Scientist: Our target is a translation elongation factor-like protein from Chloroflexota: MSEVEIGKVTDFFAKPVVAGIQLSSALRIGDKIHVKGNSTDMELTVKSMQIERVSVTEGKPGDIVGVEVPDRVRRGDKVYRITEGP

The starting nanobody is: QVQLVESGGGLVQAGDSLRLSCAASGRSLNPYVFAWFRQAPGKEREFVAAISWFDGNTYYADSVRGRFTISKDNAKNTVNLRMNSLKSEDTAIYYCAAERQRGIRRRFRPEEVDYWGQGTQVTVSS

Predicted complex (target, then binder):
Amino acid sequence: MSEVEIGKVTDFFAKPVVAGIQLSSALRIGDKIHVKGNSTDMELTVKSMQIERVSVTEGKPGDIVGVEVPDRVRRGDKVYRITEGP
Amino acid sequence: QVQLVESGGGLVQAGDSLRLSCAASGRSLNPYVFAWFRQAPGKEREFVAAISWFDGNTYYADSVRGRFTISKDNAKNTVNLRMNSLKSEDTAIYYCAAERQRGIRRRFRPEEVDYWGQGTQVTVSS
């Protein structure tokens, strides 16, 4: 199992619970991600993604995407894609 | 902040199936991984199965893989454990547990559980 940094949290919305993430690498529905910061440490499978309130299946480097998350995240938290190892 | 109530335990014969249910209540279940642990007489609580509420990812102890199935019902706020092909060594008190997600989940230890149910007895006779 390995992790590659793919973005940072830039915003958080409480209703619905959504992280705004500025991407530095591609992200797709179904990717497993790890969000980590001083008070944040969570793993999730991306089940929804939006750009400017429009649902998308992929975000590209430079995009700011909204991703539904299970709990609060903080601005500046780092976002990693998790890939399965042997 | 999360309350857990188990049901469905009982006395069955080896080879039988049984379904346990855990009713969960709280403001939001999404932050939690729900698990079943079990404790046989004279032994420590051991992990059985878990499900992440948010995305439905499941995890199983090797001793039950292929025989037990964990699932959730979003409408009823329940976590269910279907136990097939029961053996005498499955005899234990089964506990529902909730643990706030922390990091990449690869182990489930009783010390990290935030909330416990009171348990339900499963007895498998030969």

Numbering each chain sequentially, how does it sit?

Colleague: The binder's CDR2 rests Phe54 against target Leu44, Lys47, Glu68, Val69 and Pro70. CDR3 hydrogen-bonds along the target strand carrying Asp41 and Glu43, while CDR1 meets target Asp71. All structures and binding effects here come from computation, not measurement.

Scientist: Binder Arg102 grazes target Asp41, and Gly103 bonds to it through the backbone. What do R102G and G103D do?

Colleague: They give a large predicted loss, with no reliable pose. Aspartate may repel target Asp41, though the substitutions aren't separated.

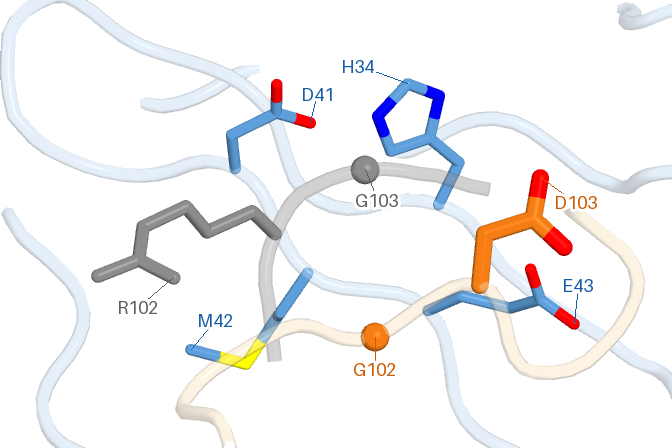
G103D and R102G overlaid on the earlier pose, with old side chains gray, new ones orange, and target Asp41 and Glu43 blue. Each close-up shows one of several predicted models, with close polar atoms joined by dashes; a bond that most other predictions lack is treated as absent in the text.

Scientist: Binder Asn30 brushes target Pro70. What about N30Y, with F54L and G103F at the contacts already described?

Colleague: That mutant is a far poorer predicted binder and cannot be placed confidently. Leucine may cover the target's Leu44 patch less well.

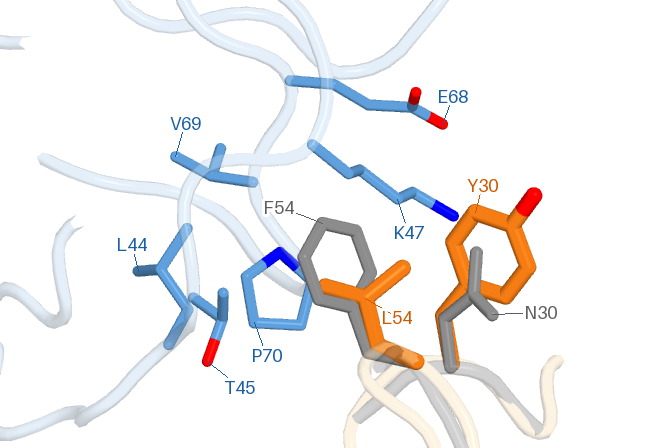
F54L and N30Y overlaid on the earlier pose, near target Leu44 and Pro70.

Scientist: And N30W with F54Y, both replacing neighbours of target Pro70?

Colleague: They are predicted to be very harmful, leaving the pose uncertain. The patch may not accommodate tyrosine's hydroxyl, or tryptophan may be too bulky.

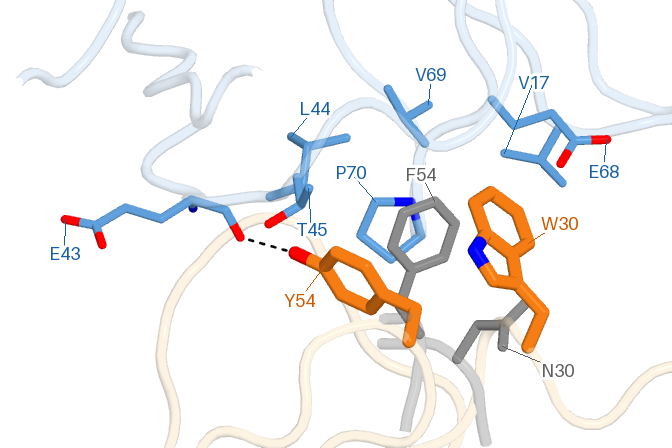
F54Y and N30W near target Leu44, Val69 and Pro70.

Scientist: Suppose F54R replaces the ring on target Leu44, and G103Y the glycine on target Asp41?

Colleague: The predicted loss is large, and no dependable pose emerges. Arginine may put charge where a nonpolar ring fits.

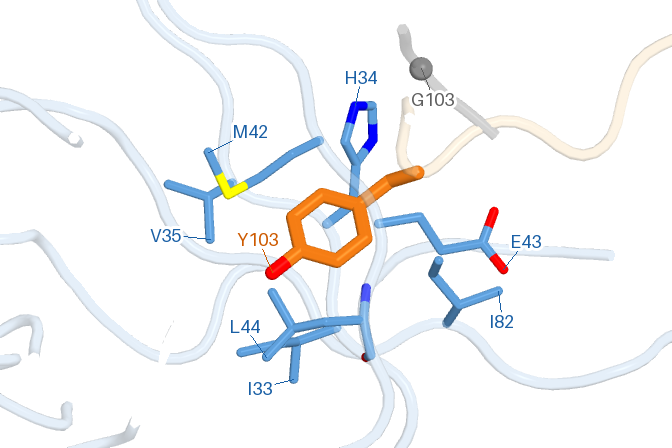
G103Y overlaid on the earlier pose, near target His34, Met42 and Glu43.

Scientist: Binder Gln101 hydrogen-bonds to target Glu43's backbone, close to Gly103's bonds. How do Q101V and G103H fare?

Colleague: This is a far better predicted binder and becomes the template, the design we build on. Val101 packs against target Met42 and Pro70. His103 only skims target Asp41, whose backbone now pairs with binder Arg102. Nonpolar packing and rearranged loop bonds may both contribute.

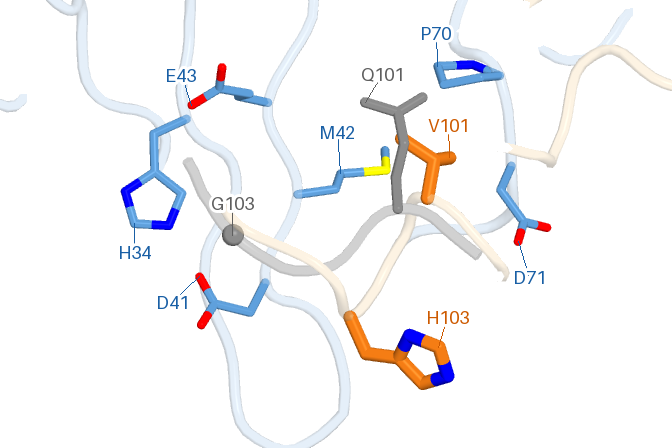
Q101V and G103H near target Asp41, Met42 and Pro70.

Scientist: Binder Arg105 now forms salt bridges with target Glu3 and Glu43. What if R105H accompanies V101L and H103R?

Colleague: They are predicted to impair binding greatly. Leu101 keeps valine's partners and Arg103 reaches target Glu43, but His105 has no steady contact. Binder Arg102 loses its backbone pairing, suggesting a disturbed loop.

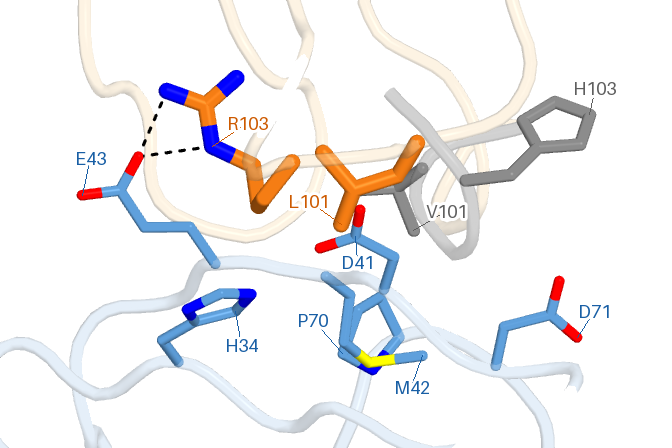
V101L and H103R near target Met42, Glu43 and Pro70.

Scientist: What about N30V and R102W?

Colleague: Binder Asn30 grazes target Pro70, while Arg102 bonds to target Ser39, Asp41 and Arg72. Replacing them is a predicted loss. Val30 packs against that proline, and Trp102 bonds to target Asp41 and Asp71, perhaps too little to replace arginine's network.

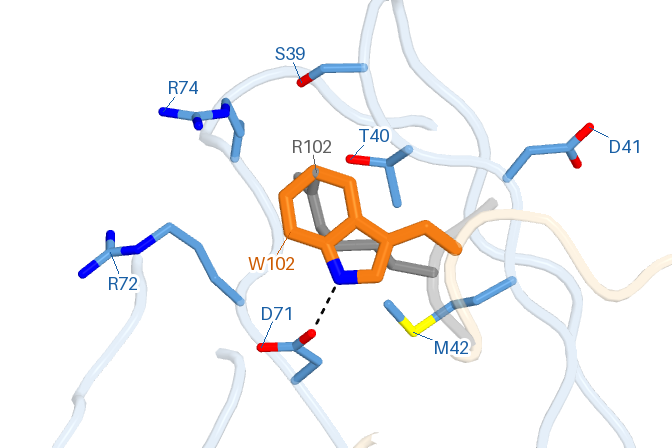
R102W near target Ser39, Asp41 and Asp71.

Scientist: Binder Tyr59 hydrogen-bonds to target Glu43, and Arg106 pairs with target Glu43 and Glu84. What follows from Y59M and R106F?

Colleague: A poorer predicted binder. Neither replacement holds a contact, probably because nonpolar side chains offer those carboxylates no partner.

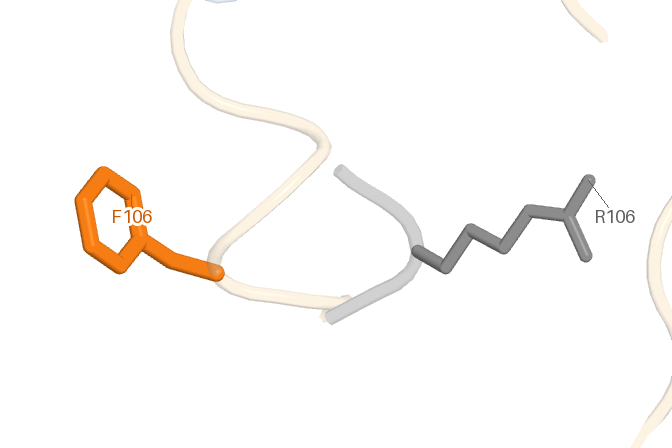
R106F, with the old binder overlaid on the new pose and no target residue close enough to draw.

Scientist: And E99F, R105G and D114A?

Colleague: Binder Glu99 and Asp114 have no stable target contact, while Arg105 engages target Glu3, His34, Asp41 and Glu43. The set is predicted to improve binding and becomes the template. Gly105 pairs backbones with target Asp41, and binder Arg107 gains a salt bridge there. Glycine may let the loop settle against the strand, though removing two negative charges could also suit this acidic surface.

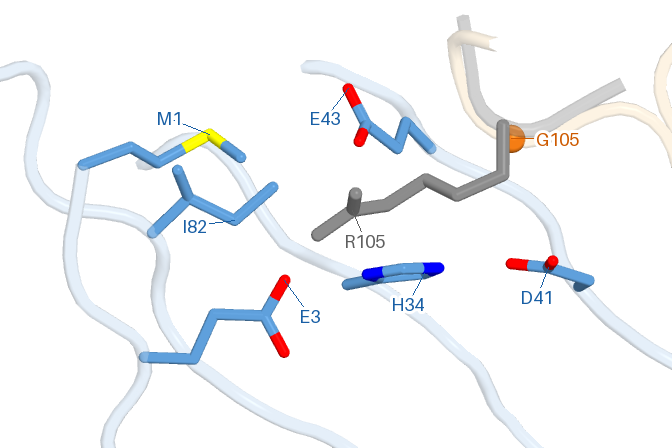
R105G near target Glu3, His34, Asp41 and Glu43.

Scientist: Binder Asp55 bonds to target Thr45's backbone, and Arg102 still holds target Ser39, Asp41 and Arg72. What of D55Y with R102L?

Colleague: The pair is predicted to be very harmful, with no trustworthy pose. Both loops may be losing polar anchors.

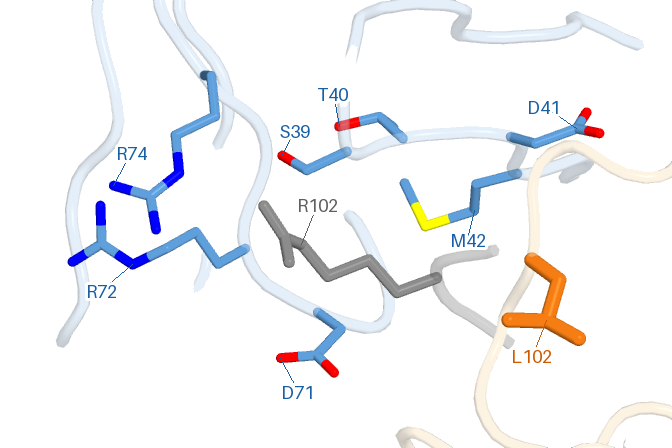
R102L overlaid on the earlier pose, near target Ser39, Asp41 and Arg72.

Scientist: What happens with V101P and R107P, where valine touches target Met42 and Pro70, and arginine target Asp41?

Colleague: There is a large predicted loss. The pose shifts, Pro101 retains only the methionine contact, and the salt bridge disappears. Prolines may restrict the loop's shape.

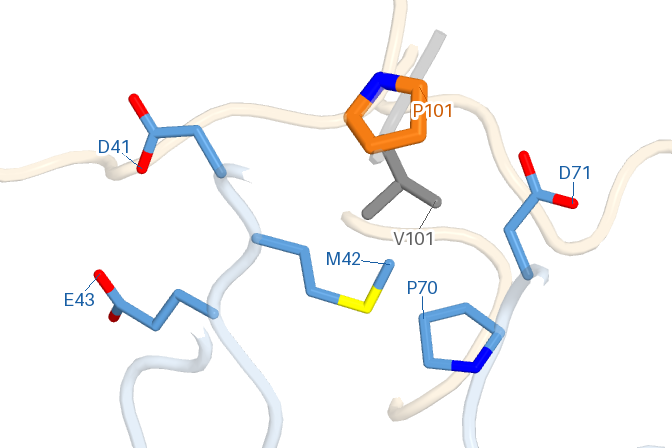
V101P near target Met42 and Pro70.

Scientist: Binder Pro31 and Arg102 both lie against target Asp71. How about P31F with R102N?

Colleague: That mutant is a much poorer predicted binder. Phe31 keeps the contact, and Asn102 bonds to the backbones of target Ser39 and Asp41, but seems too short to reach target Arg72. Binder Arg107 also loses its salt bridge.

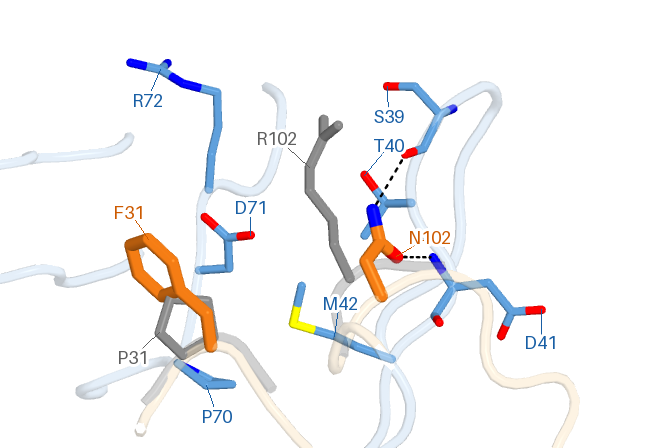
R102N and P31F near target Ser39, Asp41 and Asp71.

Scientist: And P31L at that same contact, with N57R where asparagine hydrogen-bonds to target Thr45?

Colleague: They are predicted to be harmless, without a gain, so the template stays. Leu31 still meets target Asp71. Arg57 forms salt bridges with target Glu43 and Glu84 but approaches target Lys32, so attraction and repulsion may cancel.

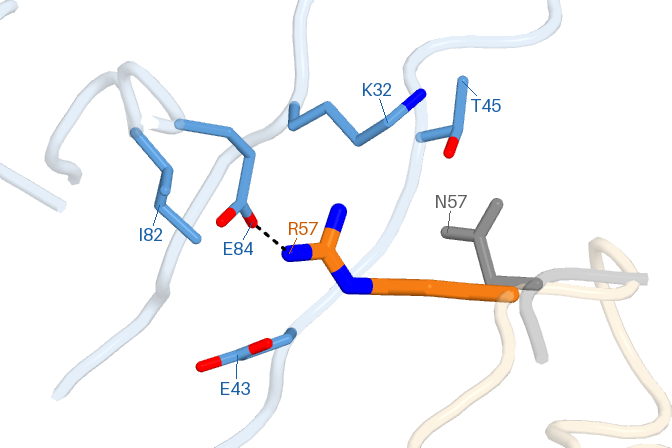
N57R near target Lys32, Glu43 and Glu84.

Scientist: R106H and R107Q replace arginines paired with target Glu43, Glu84 and Asp41. What is their effect?

Colleague: They are predicted to impair binding severely. Neither new residue keeps a steady contact, and binder Arg102 loses bonds too. Those salt bridges probably help position the whole loop.

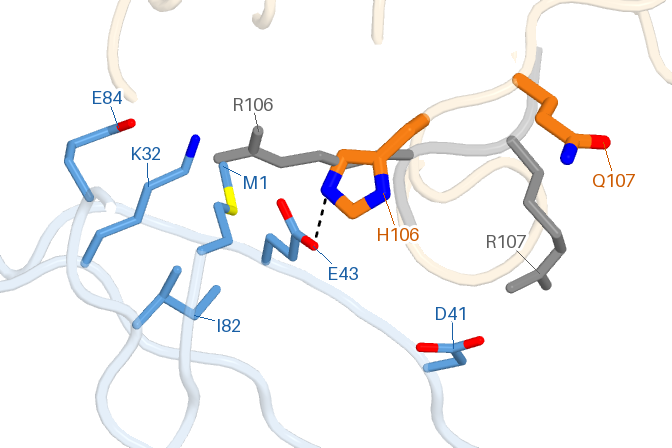
R106H and R107Q near target Asp41, Glu43 and Glu84.

Scientist: Binder Val101 sits on target Met42 and Pro70, while Glu112 has no lasting target contact. What about V101A and E112N?

Colleague: They bring a predicted gain and join the template. Ala101 only brushes target Asp41 and Met42, and Asn112 finds no steady partner, so the contacts don't explain it.

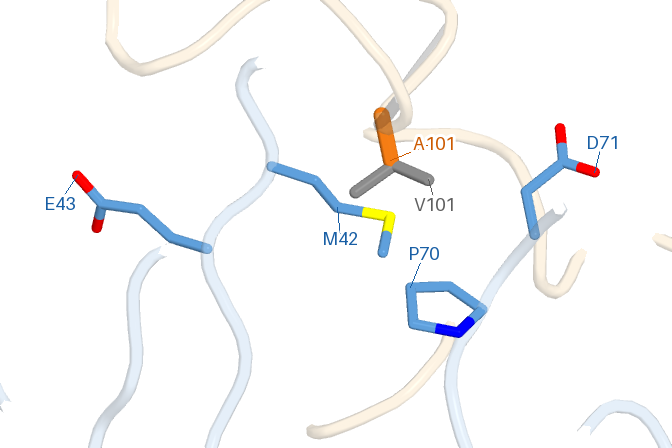
V101A near target Met42 and Pro70.

Scientist: And N57K, H103F and G105D?

Colleague: Binder Asn57 bonds to target Thr45, His103 skims target Ser39 and Asp41, and Gly105 pairs with that aspartate's backbone. The mutant shows a large predicted loss. Phe103 packs against the serine, but Lys57 approaches target Lys32, and binder Asp105 and Arg107 lose hold of the aspartate. Like charges may repel at both sites.

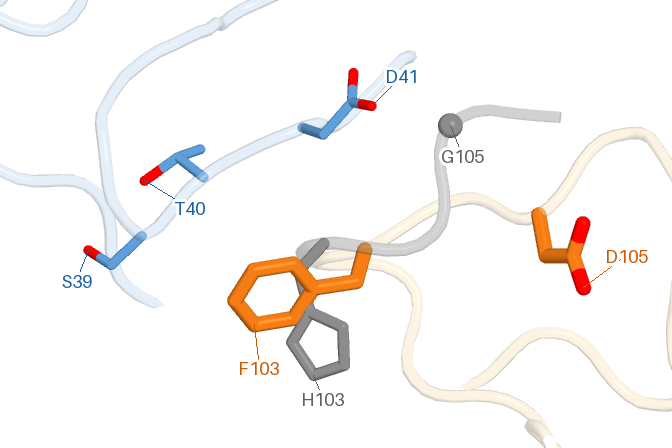
H103F and G105D near target Ser39, Thr40 and Asp41.

Scientist: What about N30D, D55G and R102Q, whose old residues meet target Pro70, Thr45 and the Ser39 region, respectively?

Colleague: Together they are predicted to be very harmful. No convincing pose remains, plausibly because hydrogen bonds from both CDR2 and CDR3 are disrupted.

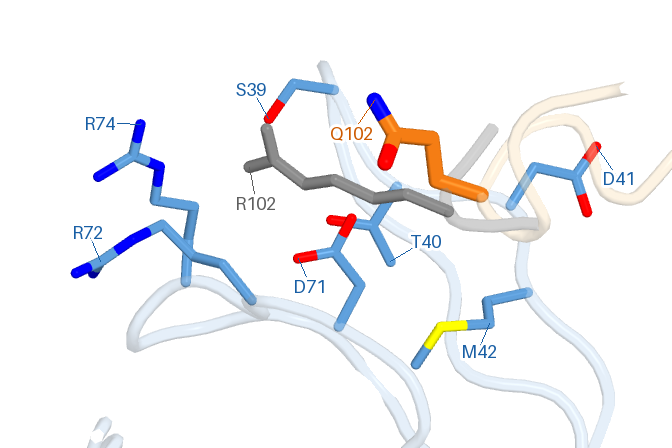
R102Q overlaid on the earlier pose, near target Ser39, Asp41 and Arg72.

Scientist: Binder Phe54 still covers the target's Leu44 patch, and Tyr59 now just grazes target Glu43. How do F54V and Y59P fare?

Colleague: They make a far poorer predicted binder, with uncertain placement. Valine may underfill the patch, and proline may distort the binder's strand.

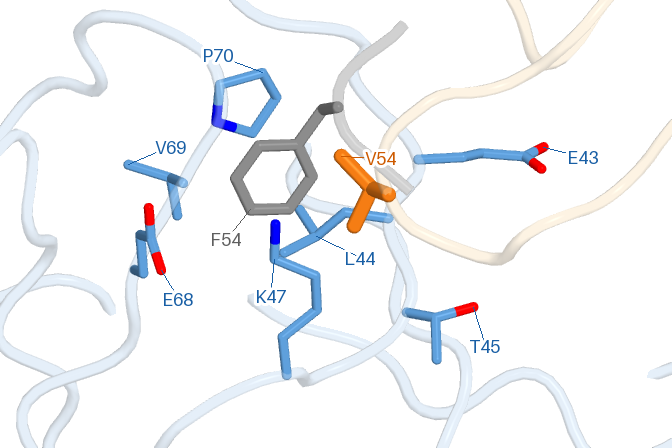
F54V overlaid on the earlier pose, near target Leu44, Val69 and Pro70.

Scientist: Which design comes out best overall?

Colleague: The template carrying E99F, Q101A, G103H, R105G, E112N and D114A, a far better predicted binder than the start, with a confidently modelled interface: QVQLVESGGGLVQAGDSLRLSCAASGRSLNPYVFAWFRQAPGKEREFVAAISWFDGNTYYADSVRGRFTISKDNAKNTVNLRMNSLKSEDTAIYYCAAFRARHIGRRFRPENVAYWGQGTQVTVSS

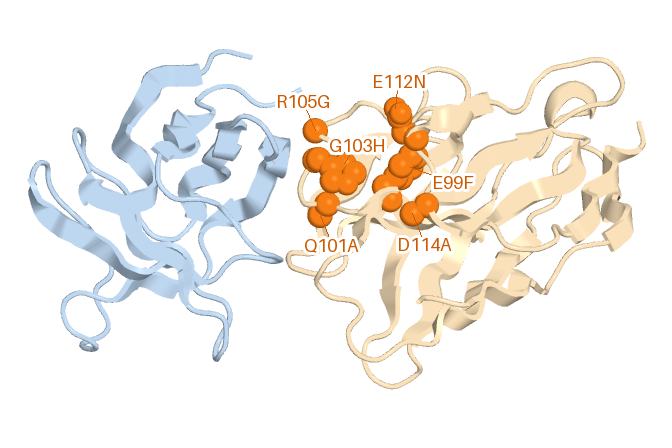
The final complex, with the target pale blue, the binder pale orange and side chains that differ from the start as orange spheres.

Scientist: So what does this target want from a binder?

Colleague: The predictions favor binder Phe54 on the target's Leu44, Val69 and Pro70 patch, with small polar Asp55 and Asn57 bonding to target Thr45. In CDR3, they favor the long Arg102 reaching target Ser39 and Arg72, and backbone pairing from binder Arg102, Ile104 and Gly105 to target Asp41. Binder Arg106 and Arg107 supply positive partners for target Glu43 and Asp41, and a small nonpolar residue suits binder position 101.

They disfavor replacing that phenylalanine or those arginines, adding prolines along the contact loop, and placing acidic side chains near target Asp41. Since every mutant combines substitutions, each single-position preference remains an inference.